# Mutating a nanobody against a STAS/SEC14 domain

The target is a STAS/SEC14 domain-containing protein from Hymenobacteraceae: MGYLTEENIKTGARAYTQALAEAGYKCVLNDTRLIIGSWDHSIDWVVNEWAPSAAKAGLKRFAMLANPESLGESSASTFLSEVKAFEARSFDNLDTARKWLAEAYTR

The binder starts as this nanobody: QVQLVESGGGSVQAGGSLRLSCAASGNGFSLVFVGWFRQAPGKEREGVAALFVGDGSTYYADSVKGRFTVSLDNAKNTVYLQMNSLKPEDTALYYCAAKVLYLDPSTGAVVNEAYWGQGTQVTVSA

Structure prediction before any mutation:
Amino acid sequence: MGYLTEENIKTGARAYTQALAEAGYKCVLNDTRLIIGSWDHSIDWVVNEWAPSAAKAGLKRFAMLANPESLGESSASTFLSEVKAFEARSFDNLDTARKWLAEAYTR
Amino acid sequence: QVQLVESGGGSVQAGGSLRLSCAASGNGFSLVFVGWFRQAPGKEREGVAALFVGDGSTYYADSVKGRFTVSLDNAKNTVYLQMNSLKPEDTALYYCAAKVLYLDPSTGAVVNEAYWGQGTQVTVSA
């Protein structure tokens, strides 16, 4: 029941971009295990507005930690299929997601 | 590293009130989302109340609207659930949950990670 609205999605996404820019980091790990409910309403904005701006701020790899019990999982799959601005992958395990992100960091 | 510790559970009679607390401890993080879930014996875990920290928007399950209030004390990183007009069907193990934003220098990642508390029991007798 972490319901995602257009406003709280934008707030969360802008926090990623700000933190990337301030830290000089190139990766995001987004854990979706508490998020339930569809966020289809915001996919266009996230893919077409936020993702290009995050890429300009330095984002290279975006890992999603999937929760199959989350009603937002289909929204996540759509986002991953549409985003082009950076590499994006889904993981079911925190350690594998971290290893994939670390490859970009060390290279 | 972040820990969530719940407190405030207990037994009350129907019509009574309880206030649950959840303290988030650790360094170098910000709260993104905070919420309360509950699970009664033999039932699936359900979301009860949530607060998105960035815009202050809240969510309540229909079964608790008007009776429960979620709030956050940013200075103490403590989440509260005020439960009024309690009913026997509110009996459950109540879990605090949060999404926490932090920087992980080992991966060069901005991390938004989910954390759960251990749960606190609420028992409402008729």

All structures and binding effects here are inferred by computation, not observed in experiments. Numbering runs sequentially along each chain and follows no antibody scheme.

The site centres on a target strand, C27 to D31. The binder's CDR3 lies alongside it, making backbone hydrogen bonds through G108, V110 and N112. Flanking the strand are a target helix bearing Y16, A19 and L20, and another bearing R98 and Y105. Target L34 sits among binder F33, F37, W116 and the base of CDR3, while CDR2 meets the target's N-terminal segment.

Each step makes one mutation in the current lead, which at first is the starting nanobody.

## The CDR3 strand and the edge of CDR2

Step 1 is V110→M in CDR3. The valine rests against target A19 and L20, and its backbone pairs with target C27 and L29. The mutant scores far below the current lead, so valine stays. Methionine keeps the backbone pairing and touches target Y16 and A19 but loses L20, and binder L103 loses target A23. The long side chain probably fits poorly between strand and helix, where a short, branched one sits well.

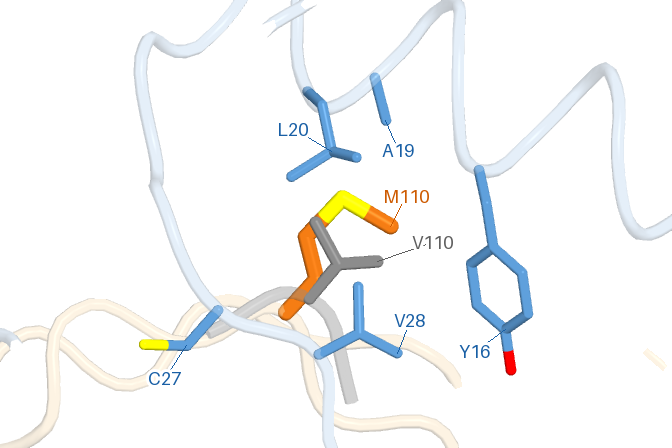
V110→M, with the old side chain in gray, the new one in orange, and target Y16, A19, L20, C27 and V28 in blue. Only one of the repeated predictions is pictured each time, with dashes for its possible hydrogen bonds; the text counts only contacts that most of the models share.

Step 2, Y59→V, replaces a CDR2 tyrosine that lies against target M1 and Y3. Predicted affinity is about the same, and the lead is unchanged. Valine reaches only M1, which suggests that the ring's contact with Y3 contributes little.

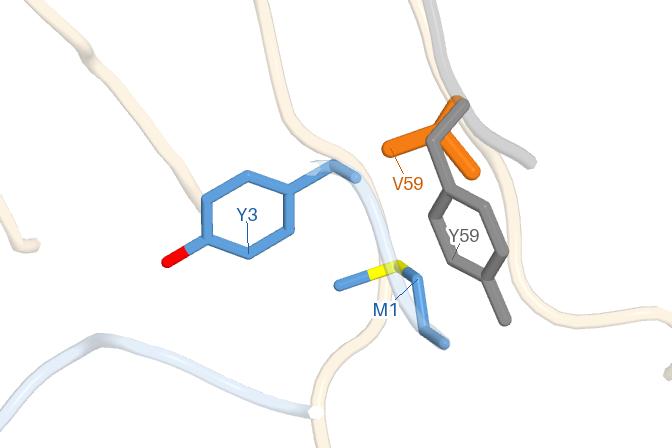
Y59→V beside target M1 and Y3.

## Around target D31 and L34

Step 3 makes A114→T near the end of CDR3. The alanine touches target L34, and its backbone hydrogen-bonds to target D31. The variant scores level with the current lead and is not kept. Threonine preserves both contacts and adds a side-chain hydrogen bond to D31. That bond may only repay the cost of taking two polar groups away from water.

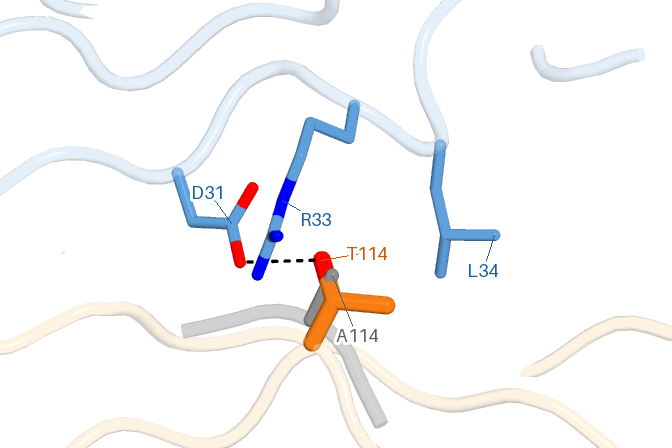
A114→T with target D31, R33 and L34.

Step 4 is Y115→P, at a CDR3 position with no lasting target contact. The mutant is inferior by the score, and tyrosine remains. Proline only grazes target L34, but contacts shift elsewhere: binder Y102 loses its hydrogen bond to target R98, while binder S57 gains one to target N8. Proline restricts the backbone and lacks an amide hydrogen, so it may distort the base of CDR3.

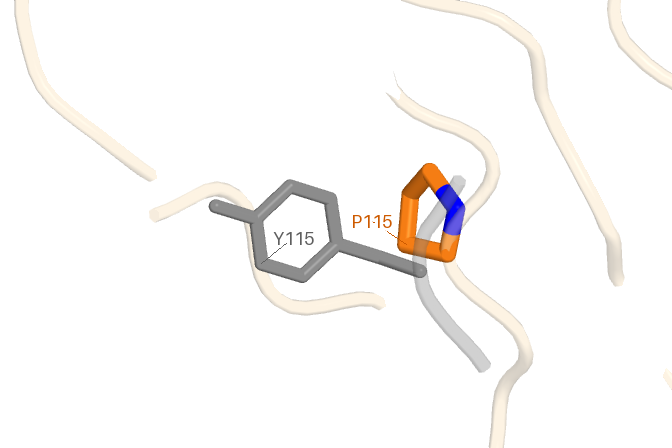
Y115→P, with no target residue near enough to draw.

Step 5, A114→Q, changes the alanine beside target D31 and L34 to a longer polar residue. Predicted affinity hardly moves, so alanine stays. Glutamine retains the backbone hydrogen bond, lies along target D31, R33 and L34, and bonds to the L34 backbone. As with threonine, the position seems to have room for more side chain without rewarding it.

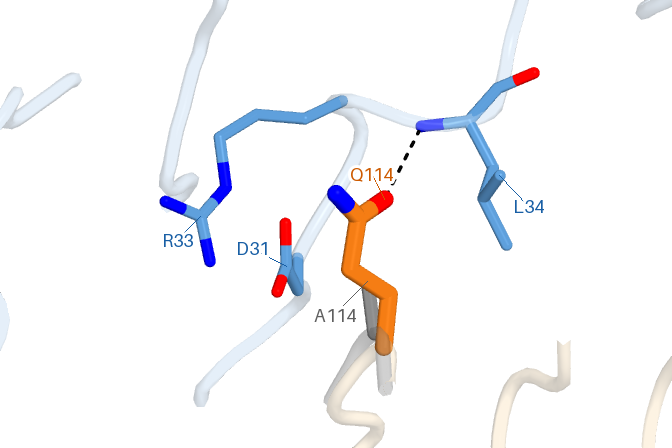
A114→Q with target D31, R33 and L34.

## The paired strands and the target's Y16 helix

Step 6 is G108→W. This CDR3 glycine makes backbone hydrogen bonds with target K26 and C27. The two designs score about equally, and glycine is retained. Tryptophan keeps the bonds and adds contact with target Y25 and Y105. The added packing may be offset by the loss of glycine's backbone freedom.

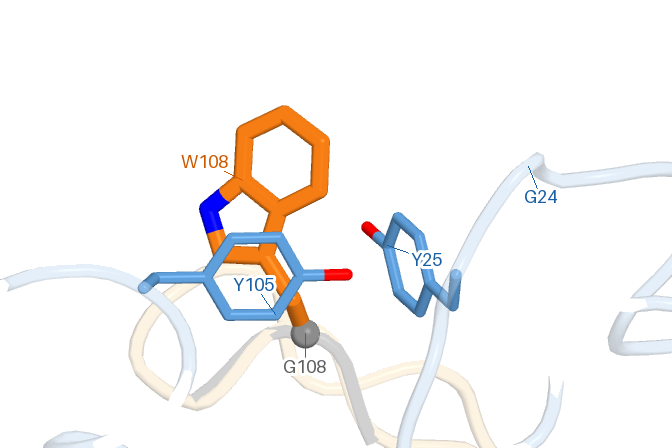
G108→W near target G24, Y25 and Y105.

Step 7, V110→E, replaces the valine that contacts target A19 and L20. Predicted affinity is lower, and the mutation is dropped. The backbone pairing survives, but glutamate leans on target Y16 and touches neither A19 nor L20. A charge is probably unwelcome on this nonpolar patch. Neutral methionine fares even worse, however, so shape seems to matter too: both longer side chains lose L20.

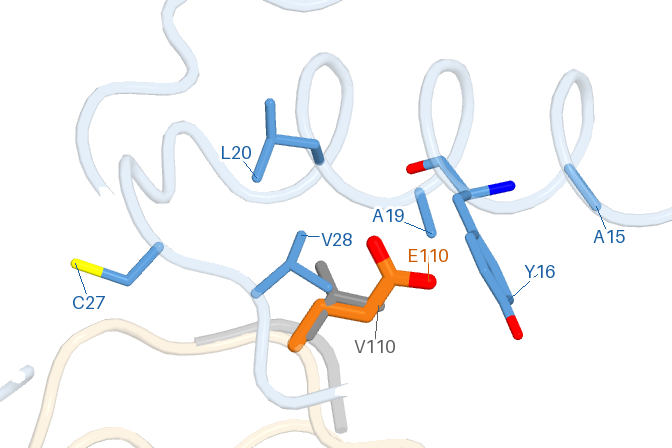
V110→E among target A15, Y16, A19, L20, C27 and V28.

Step 8 makes N112→W in CDR3. The asparagine both touches and hydrogen-bonds to target Y16, while its backbone pairs with target L29 and D31. This design scores below the current lead and is set aside. Tryptophan holds the pairing and contacts target G12, Y16 and N30, but the bond to Y16 is gone, as is the contact of binder K99 with target L34. A small, well-placed polar group appears to be worth more here than a broad ring.

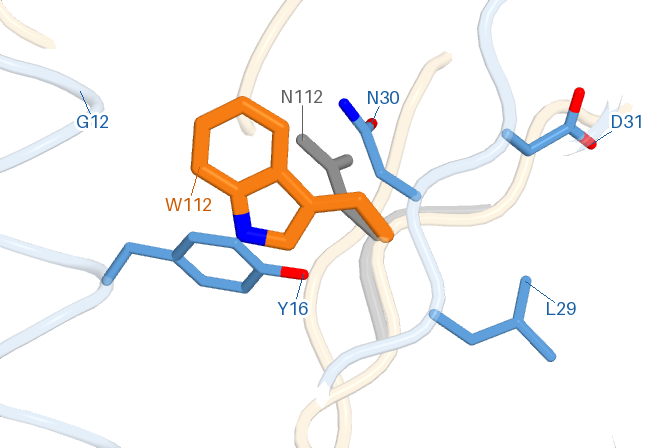
N112→W with target G12, Y16, L29, N30 and D31.

Step 9 is L101→V, at a CDR3 leucine that rests on target Y16. By the score the mutant is inferior, so leucine stays. Valine makes no persistent target contact, and the other contacts are unchanged. It is still hydrophobic but is probably too short to reach the tyrosine ring.

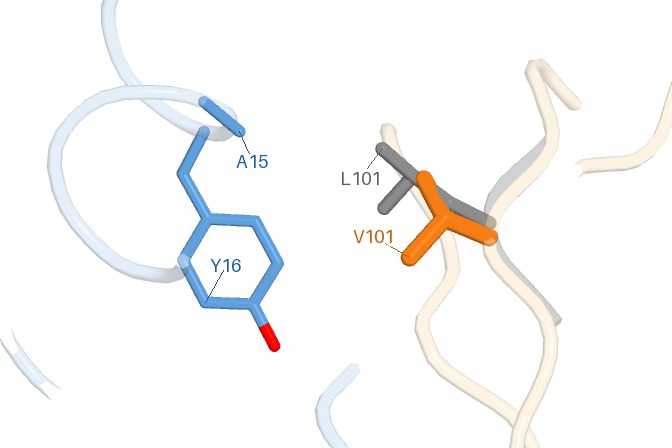
L101→V beside target A15 and Y16.

## CDR3 ahead of the strand

Step 10, S106→R, changes a serine that only brushes target Y105. The mutant scores above the current lead and takes its place. Arginine has no stable contact with the target, and the contact gained elsewhere, a hydrogen bond from binder K99 to target N30, also appears in lower-scoring designs. The contacts do not explain this gain.

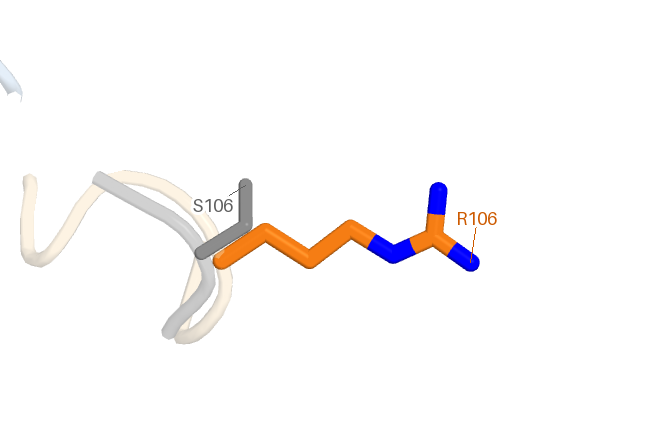
S106→R, with no target residue close enough to be shown.

Step 11 adds K99→T to the lead carrying R106. The lysine touches target L34 and hydrogen-bonds to target N30 and the backbone of D31. Predicted affinity is higher, and T99 is carried forward. Threonine keeps only the L34 contact. Elsewhere, binder E113 gains contact with target L94, binder T107 loses target L101, and the backbone of binder G108 trades a bond to target Y105 for one to K26. Burying lysine's charge beside L34 may cost more than its hydrogen bonds return, a cost that a compact neutral residue avoids.

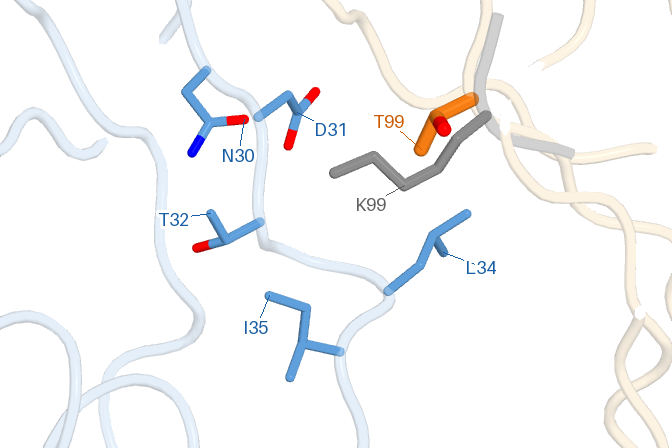
K99→T with target N30, D31, T32, L34 and I35.

## CDR2 and the middle of CDR3

Step 12 is Y59→W in CDR2, where the tyrosine now touches only target Y3. The variant is neither superior nor inferior by the score, and tyrosine stays. Tryptophan covers target G2 as well as Y3. With both a smaller and a larger residue scoring like tyrosine, this position looks permissive.

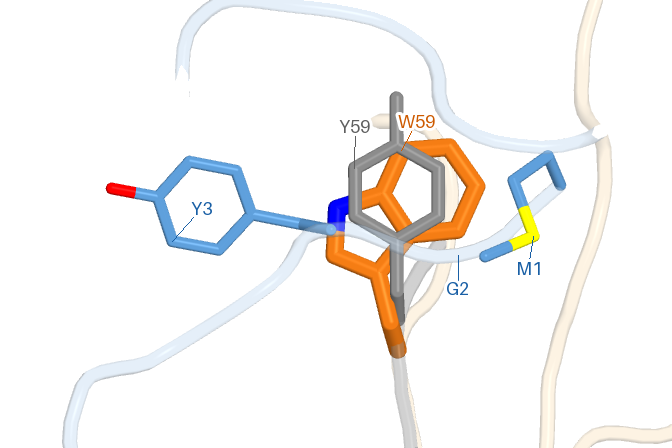
Y59→W beside target M1, G2 and Y3.

Step 13 makes F52→Q. This CDR2 phenylalanine sits against target Y3, L4 and N8. The mutant scores below the current lead and is discarded. Glutamine touches N8 and hydrogen-bonds to its backbone, but gives up Y3 and L4. The polar bond apparently cannot replace the ring's hydrophobic packing.

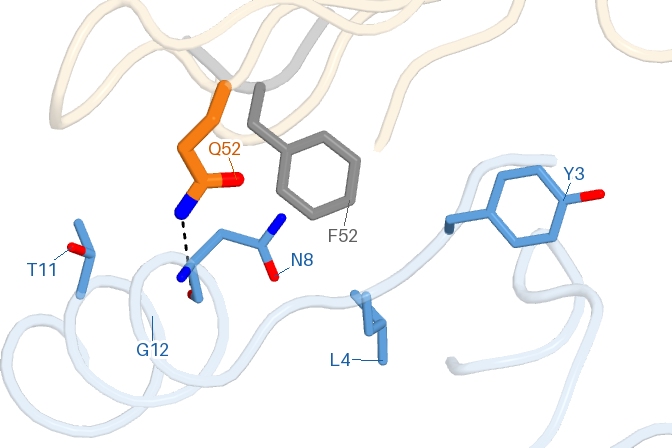
F52→Q with target Y3, L4, N8, T11 and G12.

Step 14, P105→F, replaces a CDR3 proline that in the current lead makes only glancing contact with target Y25 and Y105. The result is superior by the score, so F105 joins T99 and R106 in the lead. Its backbone hydrogen-bonds to target Y105, and binder S57 gains a bond to target N8. The ring itself finds no steady packing on the target, so the benefit may come from how the loop sits. That is uncertain, since proline also makes a backbone bond to target Y105 in the starting design.

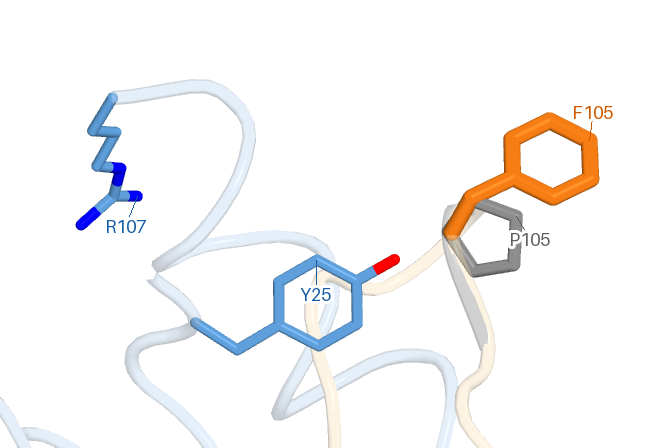
P105→F near target Y25 and R107.

Step 15 is D55→S in CDR2. The aspartate touches target N8 and lies close to target E7, which is also negatively charged. Predicted affinity is essentially unchanged, and aspartate remains. Serine removes the pairing of like charges and contacts both E7 and N8. The repulsion is probably weak, perhaps because water screens it.

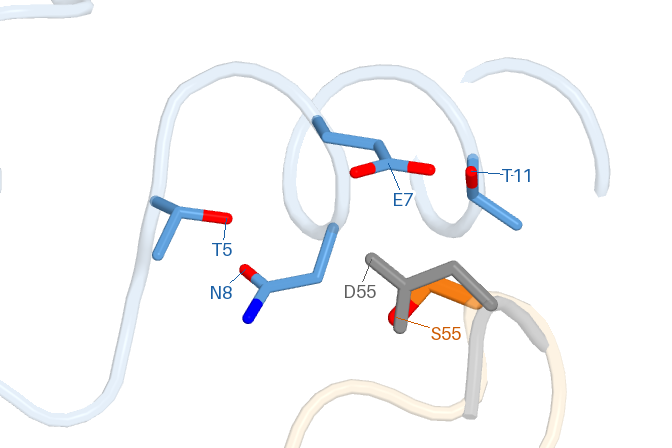
D55→S with target T5, E7, N8 and T11.

Step 16 makes F52→I, where the ring now contacts target Y3, L4, N8 and I35. Predicted affinity is lower than that of the current lead, which keeps its phenylalanine. Isoleucine holds Y3 and N8 but misses L4 and I35, and binder D55 loses its proximity to target E7 and N8. Both glutamine and isoleucine lose L4, suggesting that the position needs the ring's reach as well as its nonpolar character.

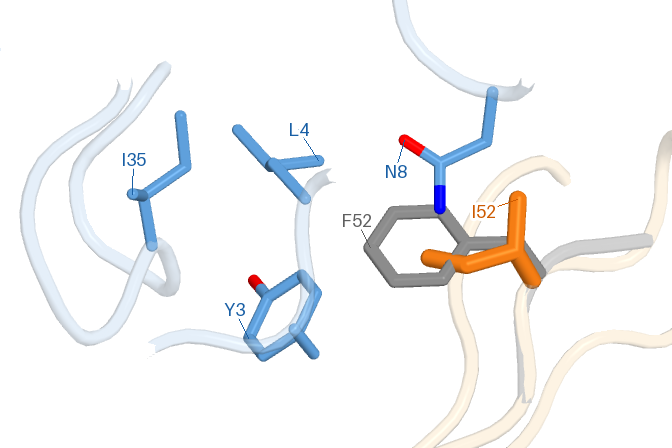
F52→I among target Y3, L4, N8 and I35.

Step 17 is A109→M in the CDR3 strand, where alanine touches target C27. The mutant scores on a par with the current lead and is not adopted. Methionine keeps C27 and extends to target R98, L101 and A102. Meanwhile binder T107 loses R98 and A102, and binder G108 swaps its bond to target K26 for one to Y105. The new side chain seems largely to take over surface that a neighbour already covers.

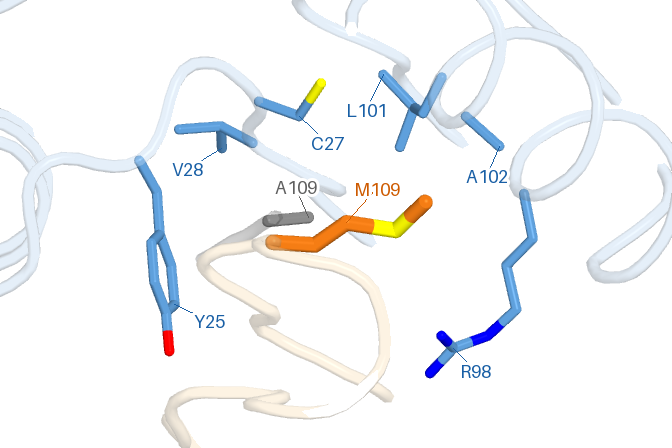
A109→M with target Y25, C27, V28, R98, L101 and A102.

## The whole interface

The best design overall is the lead from step 14, which carries K99→T, P105→F and S106→R, all in CDR3. It scores far above the starting nanobody, and its interface is predicted with confidence.

Its sequence is: QVQLVESGGGSVQAGGSLRLSCAASGNGFSLVFVGWFRQAPGKEREGVAALFVGDGSTYYADSVKGRFTVSLDNAKNTVYLQMNSLKPEDTALYYCAATVLYLDFRTGAVVNEAYWGQGTQVTVSA

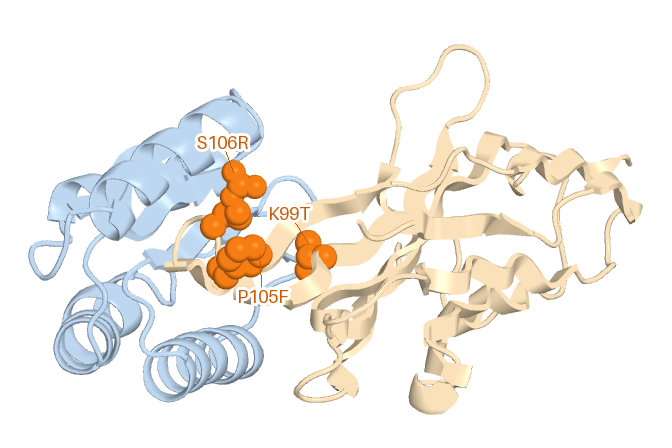
The final complex, with the target in pale blue, the binder in pale orange, and the side chains from K99→T, P105→F and S106→R as orange spheres.

The predictions favor a binder whose CDR3 pairs its backbone with target K26 to D31 and presents closely fitted side chains to the adjacent helix. That means a compact, branched valine at binder 110 against target A19 and L20, a leucine at 101 long enough to reach target Y16, and a small polar asparagine at 112 to hydrogen-bond with that tyrosine. In CDR2, they favor an aromatic ring at 52 spanning target Y3, L4, N8 and I35.

Around target L34, the preferred design has a largely nonpolar cradle of binder F33, F37, A97, A114 and W116, with neutral threonine in place of lysine at 99. It also keeps salt bridges from binder D104 and E113 to target R98, though no step mutates them. Phenylalanine at binder 105 and arginine at 106 are favored for reasons the contacts leave unclear.

Binder positions 55, 59, 108, 109 and 114 tolerate the substitutions tried, but extra contacts there bring no clear rise in predicted affinity. The predictions argue against long or charged side chains at binder 110, a bulky ring at 112, a shorter residue at 101, loss of the ring at 52, and proline at 115.